Engineer: A loop glutamate stands out on this target, a phage head closure protein from Eubacteriales. Our starting binder is a nanobody.

Target sequence: MDDEIILIAVKTGTDDIGNPVVVEKTERAVICKVQSVDRQEFFKAGQVGMNPKYRFDTDKVNYNGEELVKYKDKVYGIYRTYERTDSDTIELYAEEKAGVTYVEQDD

Starting nanobody: QVQLVESGGGLVQPGGSLRLSCAASRSISSFFRMGWYRQAPGKERESVASHGSRGVIFYADSVKGRFTISRDNAKNTVYLQMNSLKPEDTAVYYCTTWEHNKPPQSWGQGTQVTVSS

Predicted starting complex, target first:
Amino acid sequence: MDDEIILIAVKTGTDDIGNPVVVEKTERAVICKVQSVDRQEFFKAGQVGMNPKYRFDTDKVNYNGEELVKYKDKVYGIYRTYERTDSDTIELYAEEKAGVTYVEQDD
Amino acid sequence: QVQLVESGGGLVQPGGSLRLSCAASRSISSFFRMGWYRQAPGKERESVASHGSRGVIFYADSVKGRFTISRDNAKNTVYLQMNSLKPEDTAVYYCTTWEHNKPPQSWGQGTQVTVSS
């Protein structure tokens, strides 16, 4: 049940002509419980063409707003979160990107 | 409740360009993620592009290199610049948002993009 995920954050800057660029990528390994998304979540996300795959349950203190997560050597996009009010747990909802995931900095 | 208004669709020849806009009724900086999906008649919905609040951008493989998602926080507007349009890009395009602790929302009207060969 307990597993490891890598939370991935990017930082932006500007190049010599003012265009936004990714200047830094930070990876942090955290412990989580891996869950499949439930049926209701699957259908709601599917209404907008997303392909949800996992829910990762981890301590709130482990999450710093990262938008990417790596699990079993595959990168997923975190498309929403849910902070439980009755515990120290945050749920991270991750989608499988059909085709290819492209990461680009924007200001 | 947030209101989203899509605009900018139209009829264009292959190789042409269009810019879609999604104007929000409140600050877009409060959304975790905003994006676009499309649906052509008889086809499954396809997520096209999305822009996260921390700057992570996703593109579908079919549009990568041709479409650019961007935002203007001052105008509460997200844009989808569509270049090098192809007939297979013909679809209704919908804007969507993701907020913390809420499921995604869809706005049922969309904007029609037609690329005639």
């Amino acid at each position: 049940m307990d597993d490891e995920i890598i939370l991935i954050a990017v930082k932006t800057g500007t190049d010599d002509i003012g265009n936004p660029v990714v200047v830094e990528k930070t990876e942090r390994a955290v412990i989580c419980k891996v869950q499949s998304v439930d049926r209701q979540e699957f259908f709601k996300a599917g209404q907008v063409g997303m392909n949800p795959k996992y829910r990762f349950d981890t301590d709130k203190v482990n999450y710093n707003g990262e938008e990417l997560v790596k699990y079993k050597d595959k990168v997923y996009g975190i498309y929403r979160t849910y902070e439980r009010t009755d515990s120290d747990t945050i749920e991270l909802y991750a989608e499988e990107k059909a085709g290819v995931t492209y990461v680009e900095q924007d200001d | 409740q947030v209101q989203l208004v899509e605009s900018g669709g139209g009829l264009v020849q292959p190789g042409g360009s269009l810019r879609l806009s999604c104007a929000a009724s409140r600050s877009i900086s409060s959304f975790f993620r905003m994006g676009w999906y499309r649906q052509a008649p008889g086809k499954e919905r396809e997520s096209v592009a999305s822009h996260g609040s921390r700057g992570v951008i996703f593109y579908a493989d079919s549009v990568k290199g041709r479409f650019t998602i961007s935002r203007d926080n001052a105008k509460n507007t997200v844009y989808l610049q569509m270049n090098s349009l192809k007939p297979e890009d013909t679809a209704v395009y919908y804007c969507t948002t993701w907020e913390h602790n809420k499921p995604p929302q869809s706005w049922g009207q969309g904007t029609q993009v037609t690329v005639s060969s």

How do they meet?

Analyst: The structures and outcomes are all computed, with no measured affinities behind them. Numbering runs sequentially along each chain, without an antibody scheme. That glutamate, E67, forms a salt bridge with the nanobody's R33 and hydrogen bonds with its CDR2 backbone. The nanobody's CDR3 lies against the target's Y79 to E83, and its framework meets the target's Q47 to G49.

Engineer: How does W98I, in CDR3, alter recognition of the target?

Analyst: Predicted recognition improves. Tryptophan rests on the target's M50 and Y79; isoleucine keeps both and adds R80. The nanobody's F32 gains contact with the target's T81, and R33 with Y79, though H100 loses its hydrogen bond to T81. A smaller hydrophobic side chain may let the loops settle closer. This becomes the best design so far.

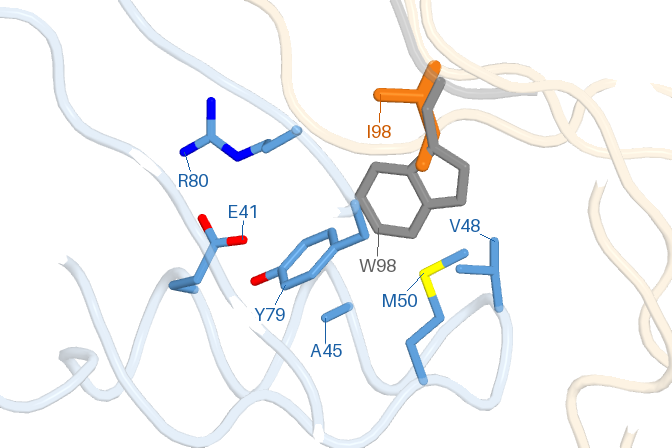
W98I near the target's M50, Y79 and R80, with the old side chain gray, the new one orange and target residues blue. In every panel, a dashed line is a polar contact in that particular model; only those that persist from model to model count as bonds in the text.

Engineer: How does R33G compare with that design in affinity?

Analyst: It is predicted to fall far short. This CDR1 arginine pairs with the target's E67 and leans on Y79. Glycine offers neither charge nor reach, and no reliable binding pose emerges.

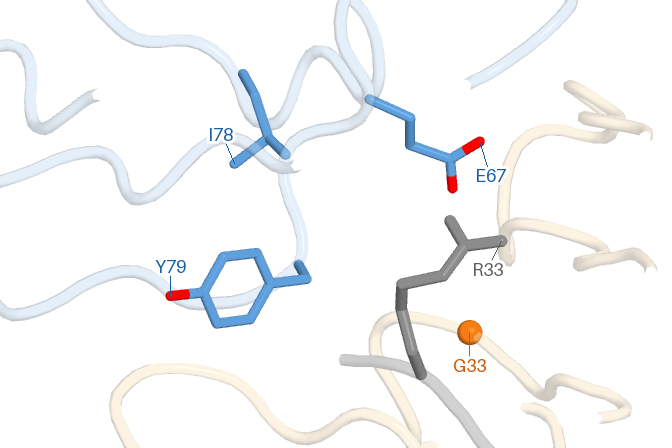
R33G beside the target's E67, I78 and Y79.

Engineer: Tell me plainly whether N101L helps or harms.

Analyst: It harms predicted binding greatly, leaving the pose uncertain. This CDR3 asparagine bonds backbone to backbone with the target's T81, touches Y82 and hydrogen-bonds to the backbone of E83. Leucine's side chain cannot make that last bond, which may explain the loss.

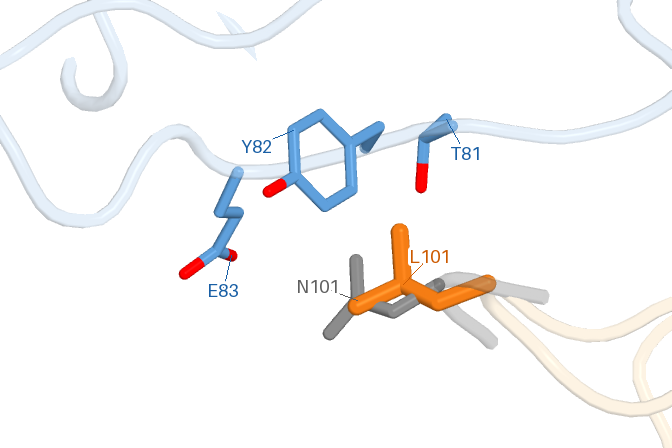
N101L beside the target's T81, Y82 and E83.

Engineer: Rate G52K: helps, hurts or neutral?

Analyst: It hurts badly in the prediction. This CDR2 glycine only grazes the target's E67. Lysine might seem a natural partner for that acid, yet no convincing complex forms. Perhaps the loop has no room for a side chain here.

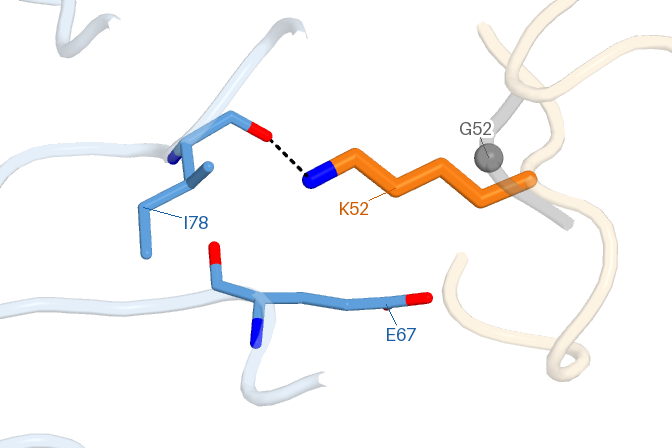
G52K near the target's E67 and I78.

Engineer: What does R33N/I98F do to recognition?

Analyst: Modelled recognition worsens. Asparagine gives up the salt bridge and merely brushes the target's I78 and Y79. Phenylalanine keeps isoleucine's partners and adds the target's V48, and new hydrogen bonds appear elsewhere. I suspect these cannot make up for the lost charge, but the edits come together.

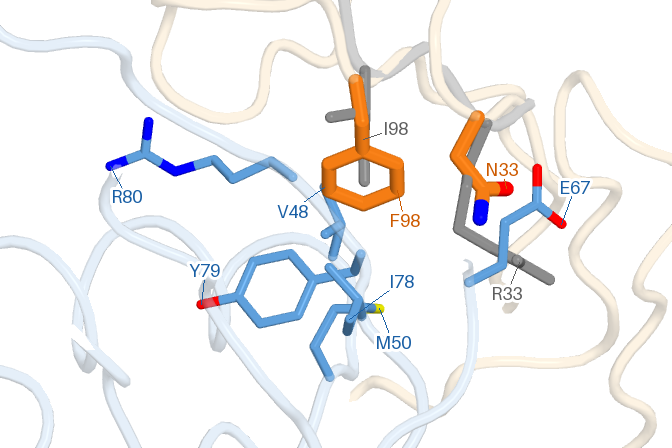
R33N/I98F among the target's V48, M50, E67, I78, Y79 and R80.

Engineer: How does G52A/P104T compare with the best design so far?

Analyst: Its predicted affinity is far lower, with no dependable pose. Alanine adds a methyl group near the target's E67, while threonine replaces a CDR3 proline resting on the target's V48 and Y79. Either crowding or a looser loop could be responsible.

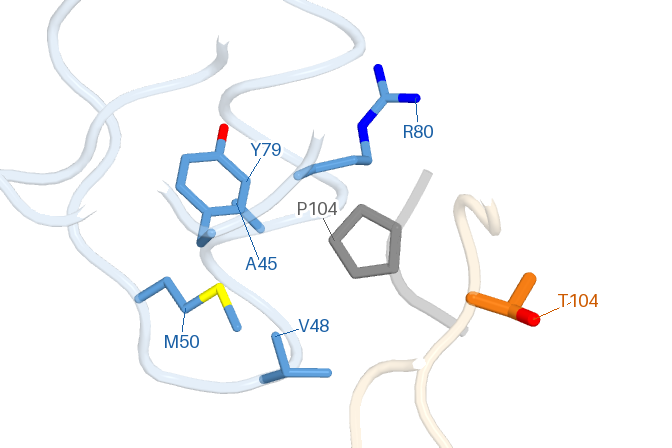
P104T near the target's V48, M50 and Y79.

Engineer: Does S53N/I98W help or harm?

Analyst: It harms computed binding. Asparagine preserves the CDR2 backbone bond to the target's E67. The returning tryptophan touches the target's V48 as well as isoleucine's partners and H100 regains its bond, but the nanobody's F32 and R33 lose the contacts they gained with isoleucine. That reversal fits a preference for a compact residue at 98, though asparagine may contribute.

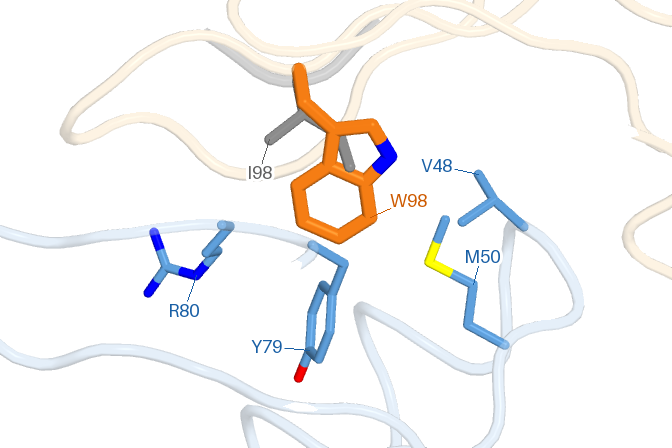
I98W against the target's V48, M50, Y79 and R80.

Engineer: And your rating for S53N/T96P?

Analyst: It is predicted to hurt severely. Serine's backbone bonds to the target's E67 and threonine sits against V48, but this candidate has no trustworthy pose. Since the previous candidate docks with S53N, I suspect proline, which may distort the strand leading into CDR3.

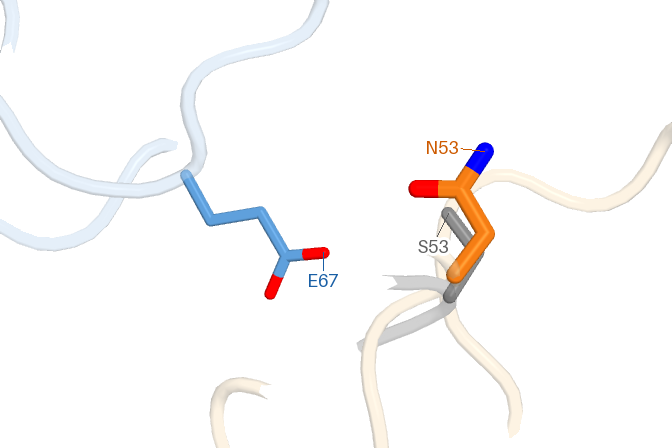
S53N beside the target's E67.

Engineer: How does G52V affect recognition?

Analyst: Predicted recognition worsens sharply. A branched side chain replaces the glycine near the target's E67, and the pose becomes unreliable. With lysine and valine each doing this alone, the position probably needs glycine's small size or backbone freedom.

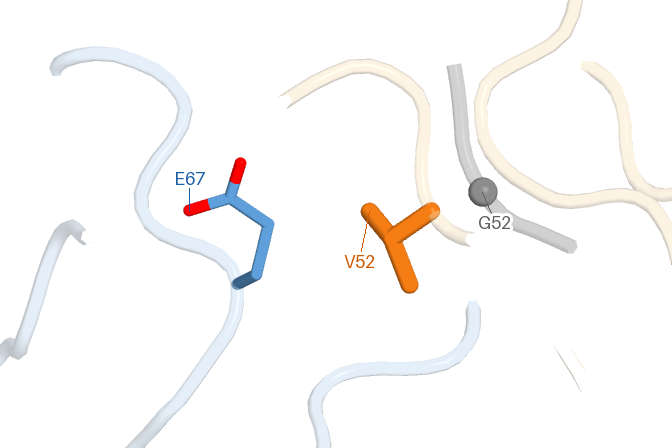
G52V beside the target's E67.

Engineer: Where does F58D stand in affinity?

Analyst: Far below the best design so far, by prediction, and without a credible pose. This CDR2 ring covers the target's L68, G77 and K97. Aspartate could in principle pair with that lysine, but it likely sacrifices too much nonpolar contact.

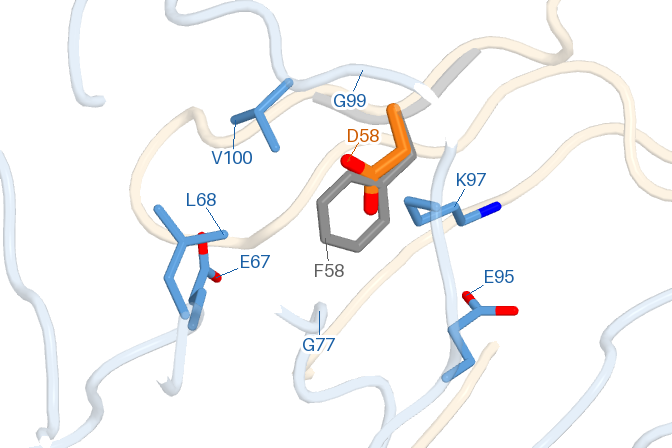
F58D, laid onto the earlier design's pose, near the target's L68, G77 and K97.

Engineer: Is Y59I a help or a harm?

Analyst: A help to predicted binding. At this edge of CDR2, tyrosine skims the target's T101, and isoleucine skims G99, V100 and T101. Such light contacts do not explain the gain. The best design so far now carries W98I/Y59I.

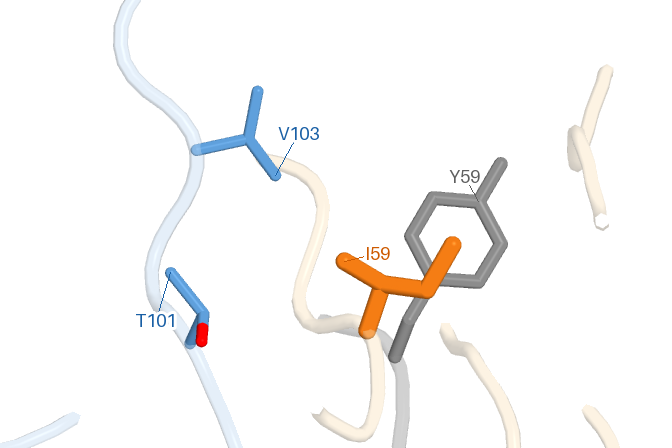
Y59I near the target's T101 and V103.

Engineer: How would you rate R33K?

Analyst: It hurts modelled binding greatly. Lysine keeps the charge, but hydrogen-bonds to the backbone of the target's I78 instead of pairing with E67. The nanobody's S47 also loses its backbone bond to the target's G49. Arginine's longer reach and forked tip appear to matter beyond charge alone.

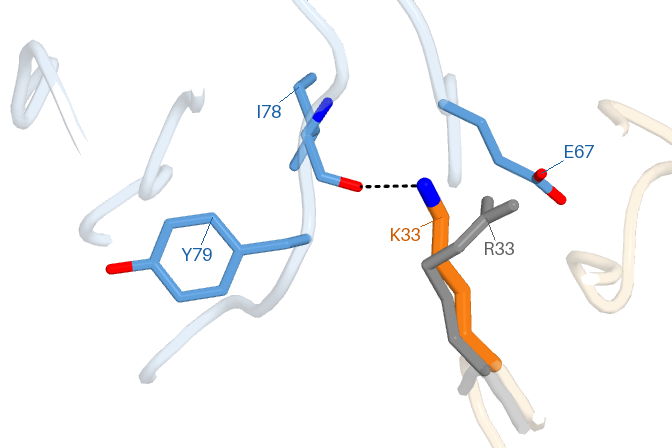
R33K beside the target's E67, I78 and Y79.

Engineer: How does recognition change with R33D/R54H?

Analyst: It is predicted to worsen drastically, and no pose is convincing. Aspartate replaces the partner of the target's E67 with a like charge. Histidine replaces a CDR2 arginine that bonds to the backbone of the target's N64 and lies along G65 and E67. Losing R33 could suffice, so histidine's effect is unclear.

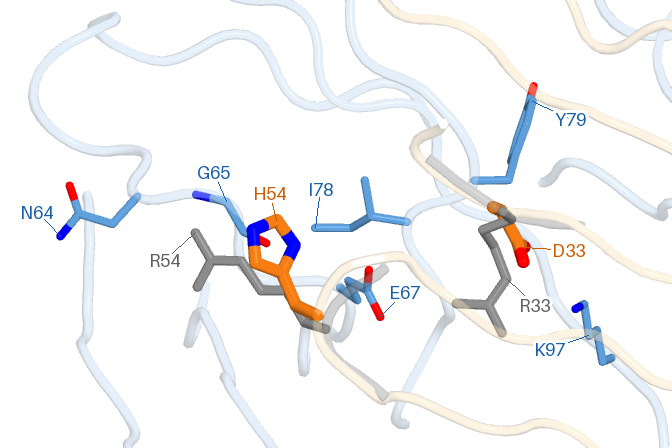
R33D/R54H near the target's N64, G65, E67 and Y79.

Engineer: How does F32L compare with the best design so far?

Analyst: It falls short in predicted affinity. This CDR1 phenylalanine spreads over the target's I78 through T81, whereas leucine only grazes E67, R80 and T81. Despite gains elsewhere, the strand seems to favor a broad ring.

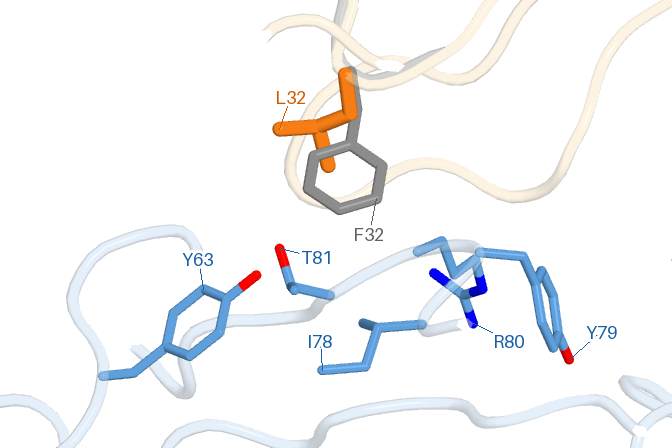
F32L beside the target's I78, Y79, R80 and T81.

Engineer: Plainly, does S53R/T96W help or harm?

Analyst: It helps predicted binding. Arginine keeps the backbone bond to the target's E67, with no new salt bridge. Tryptophan extends threonine's contact with the target's V48 to M50, plausibly covering more hydrophobic surface. The nanobody's G55 gains a backbone bond to E67, while its N101 loses the one to T81. Neither edit can be credited alone, and both join the best design so far.

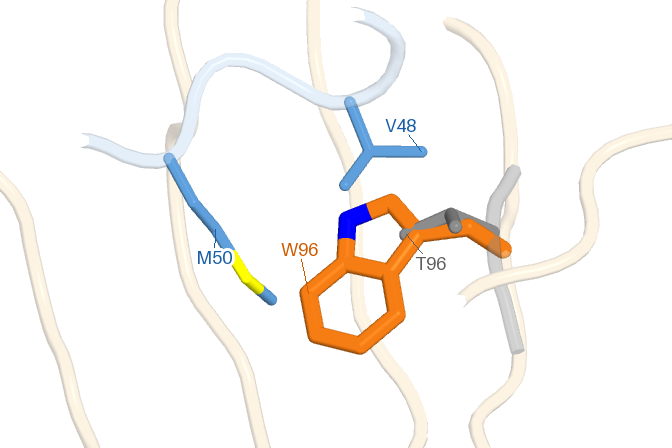
T96W against the target's V48 and M50.

Engineer: Rate R33E/R54N.

Analyst: It hurts heavily in the prediction. Glutamate trades the bridge to the target's E67 for one to K97, but sits near the like-charged E95. Asparagine keeps contact with E67 while losing the target's N64 and G65. The new bridge seems a poor substitute, though either edit may share the blame.

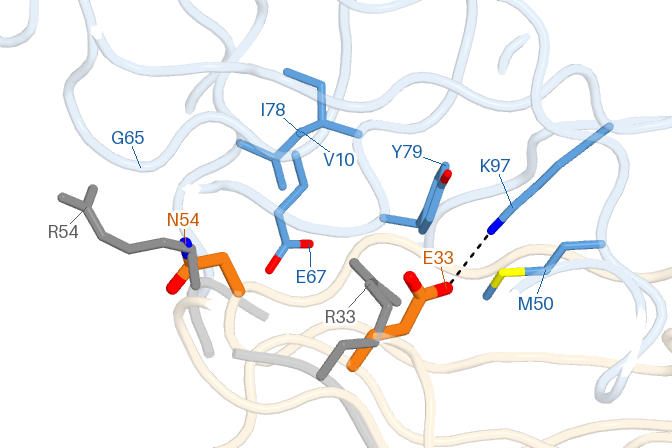
R33E/R54N near the target's G65, E67, Y79 and K97.

Engineer: How does R53V/V56L alter recognition?

Analyst: Computed recognition worsens. Leucine keeps touching the target's E67 and L68 and reaches Y102, but the nanobody's positions 53 through 56 all lose their backbone bonds to E67. The pair probably reshapes the loop around that acid.

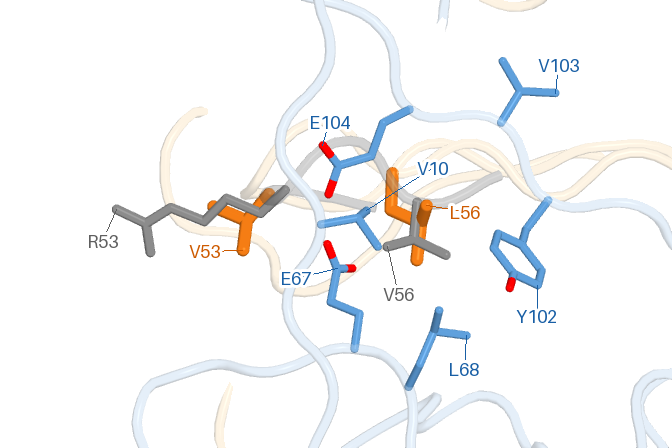
R53V/V56L near the target's E67, L68 and Y102.

Engineer: Which design comes out best overall?

Analyst: The one carrying S53R/Y59I/T96W/W98I. It is predicted to bind far better than the start, with moderate confidence in its interface.

Final nanobody: QVQLVESGGGLVQPGGSLRLSCAASRSISSFFRMGWYRQAPGKERESVASHGRRGVIFIADSVKGRFTISRDNAKNTVYLQMNSLKPEDTAVYYCWTIEHNKPPQSWGQGTQVTVSS

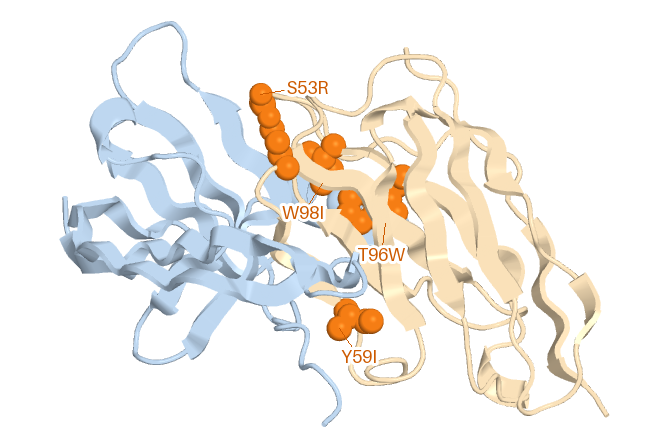
The final complex, with the target pale blue, the nanobody pale orange and the side chains that differ from the start as orange spheres.

Engineer: So what does this target want from a binder?

Analyst: The predictions favor surrounding the target's E67 with an arginine at nanobody position 33 and backbone hydrogen bonds from positions 53 to 56, with glycine kept at 52. Along the target's strand from G77 to E83, they favor the nanobody's aromatic F32 and F58 and its polar N101. Near the target's V48, M50 and Y79, they favor a compact hydrophobic residue at 98 and tryptophan at 96, the latter supported only alongside arginine at 53. Isoleucine is preferred at 59, for unclear reasons.

They disfavor every replacement tried for R33, even lysine, along with side chains at 52, an acid at 58, leucine at 32 or 101, and probably proline at 96.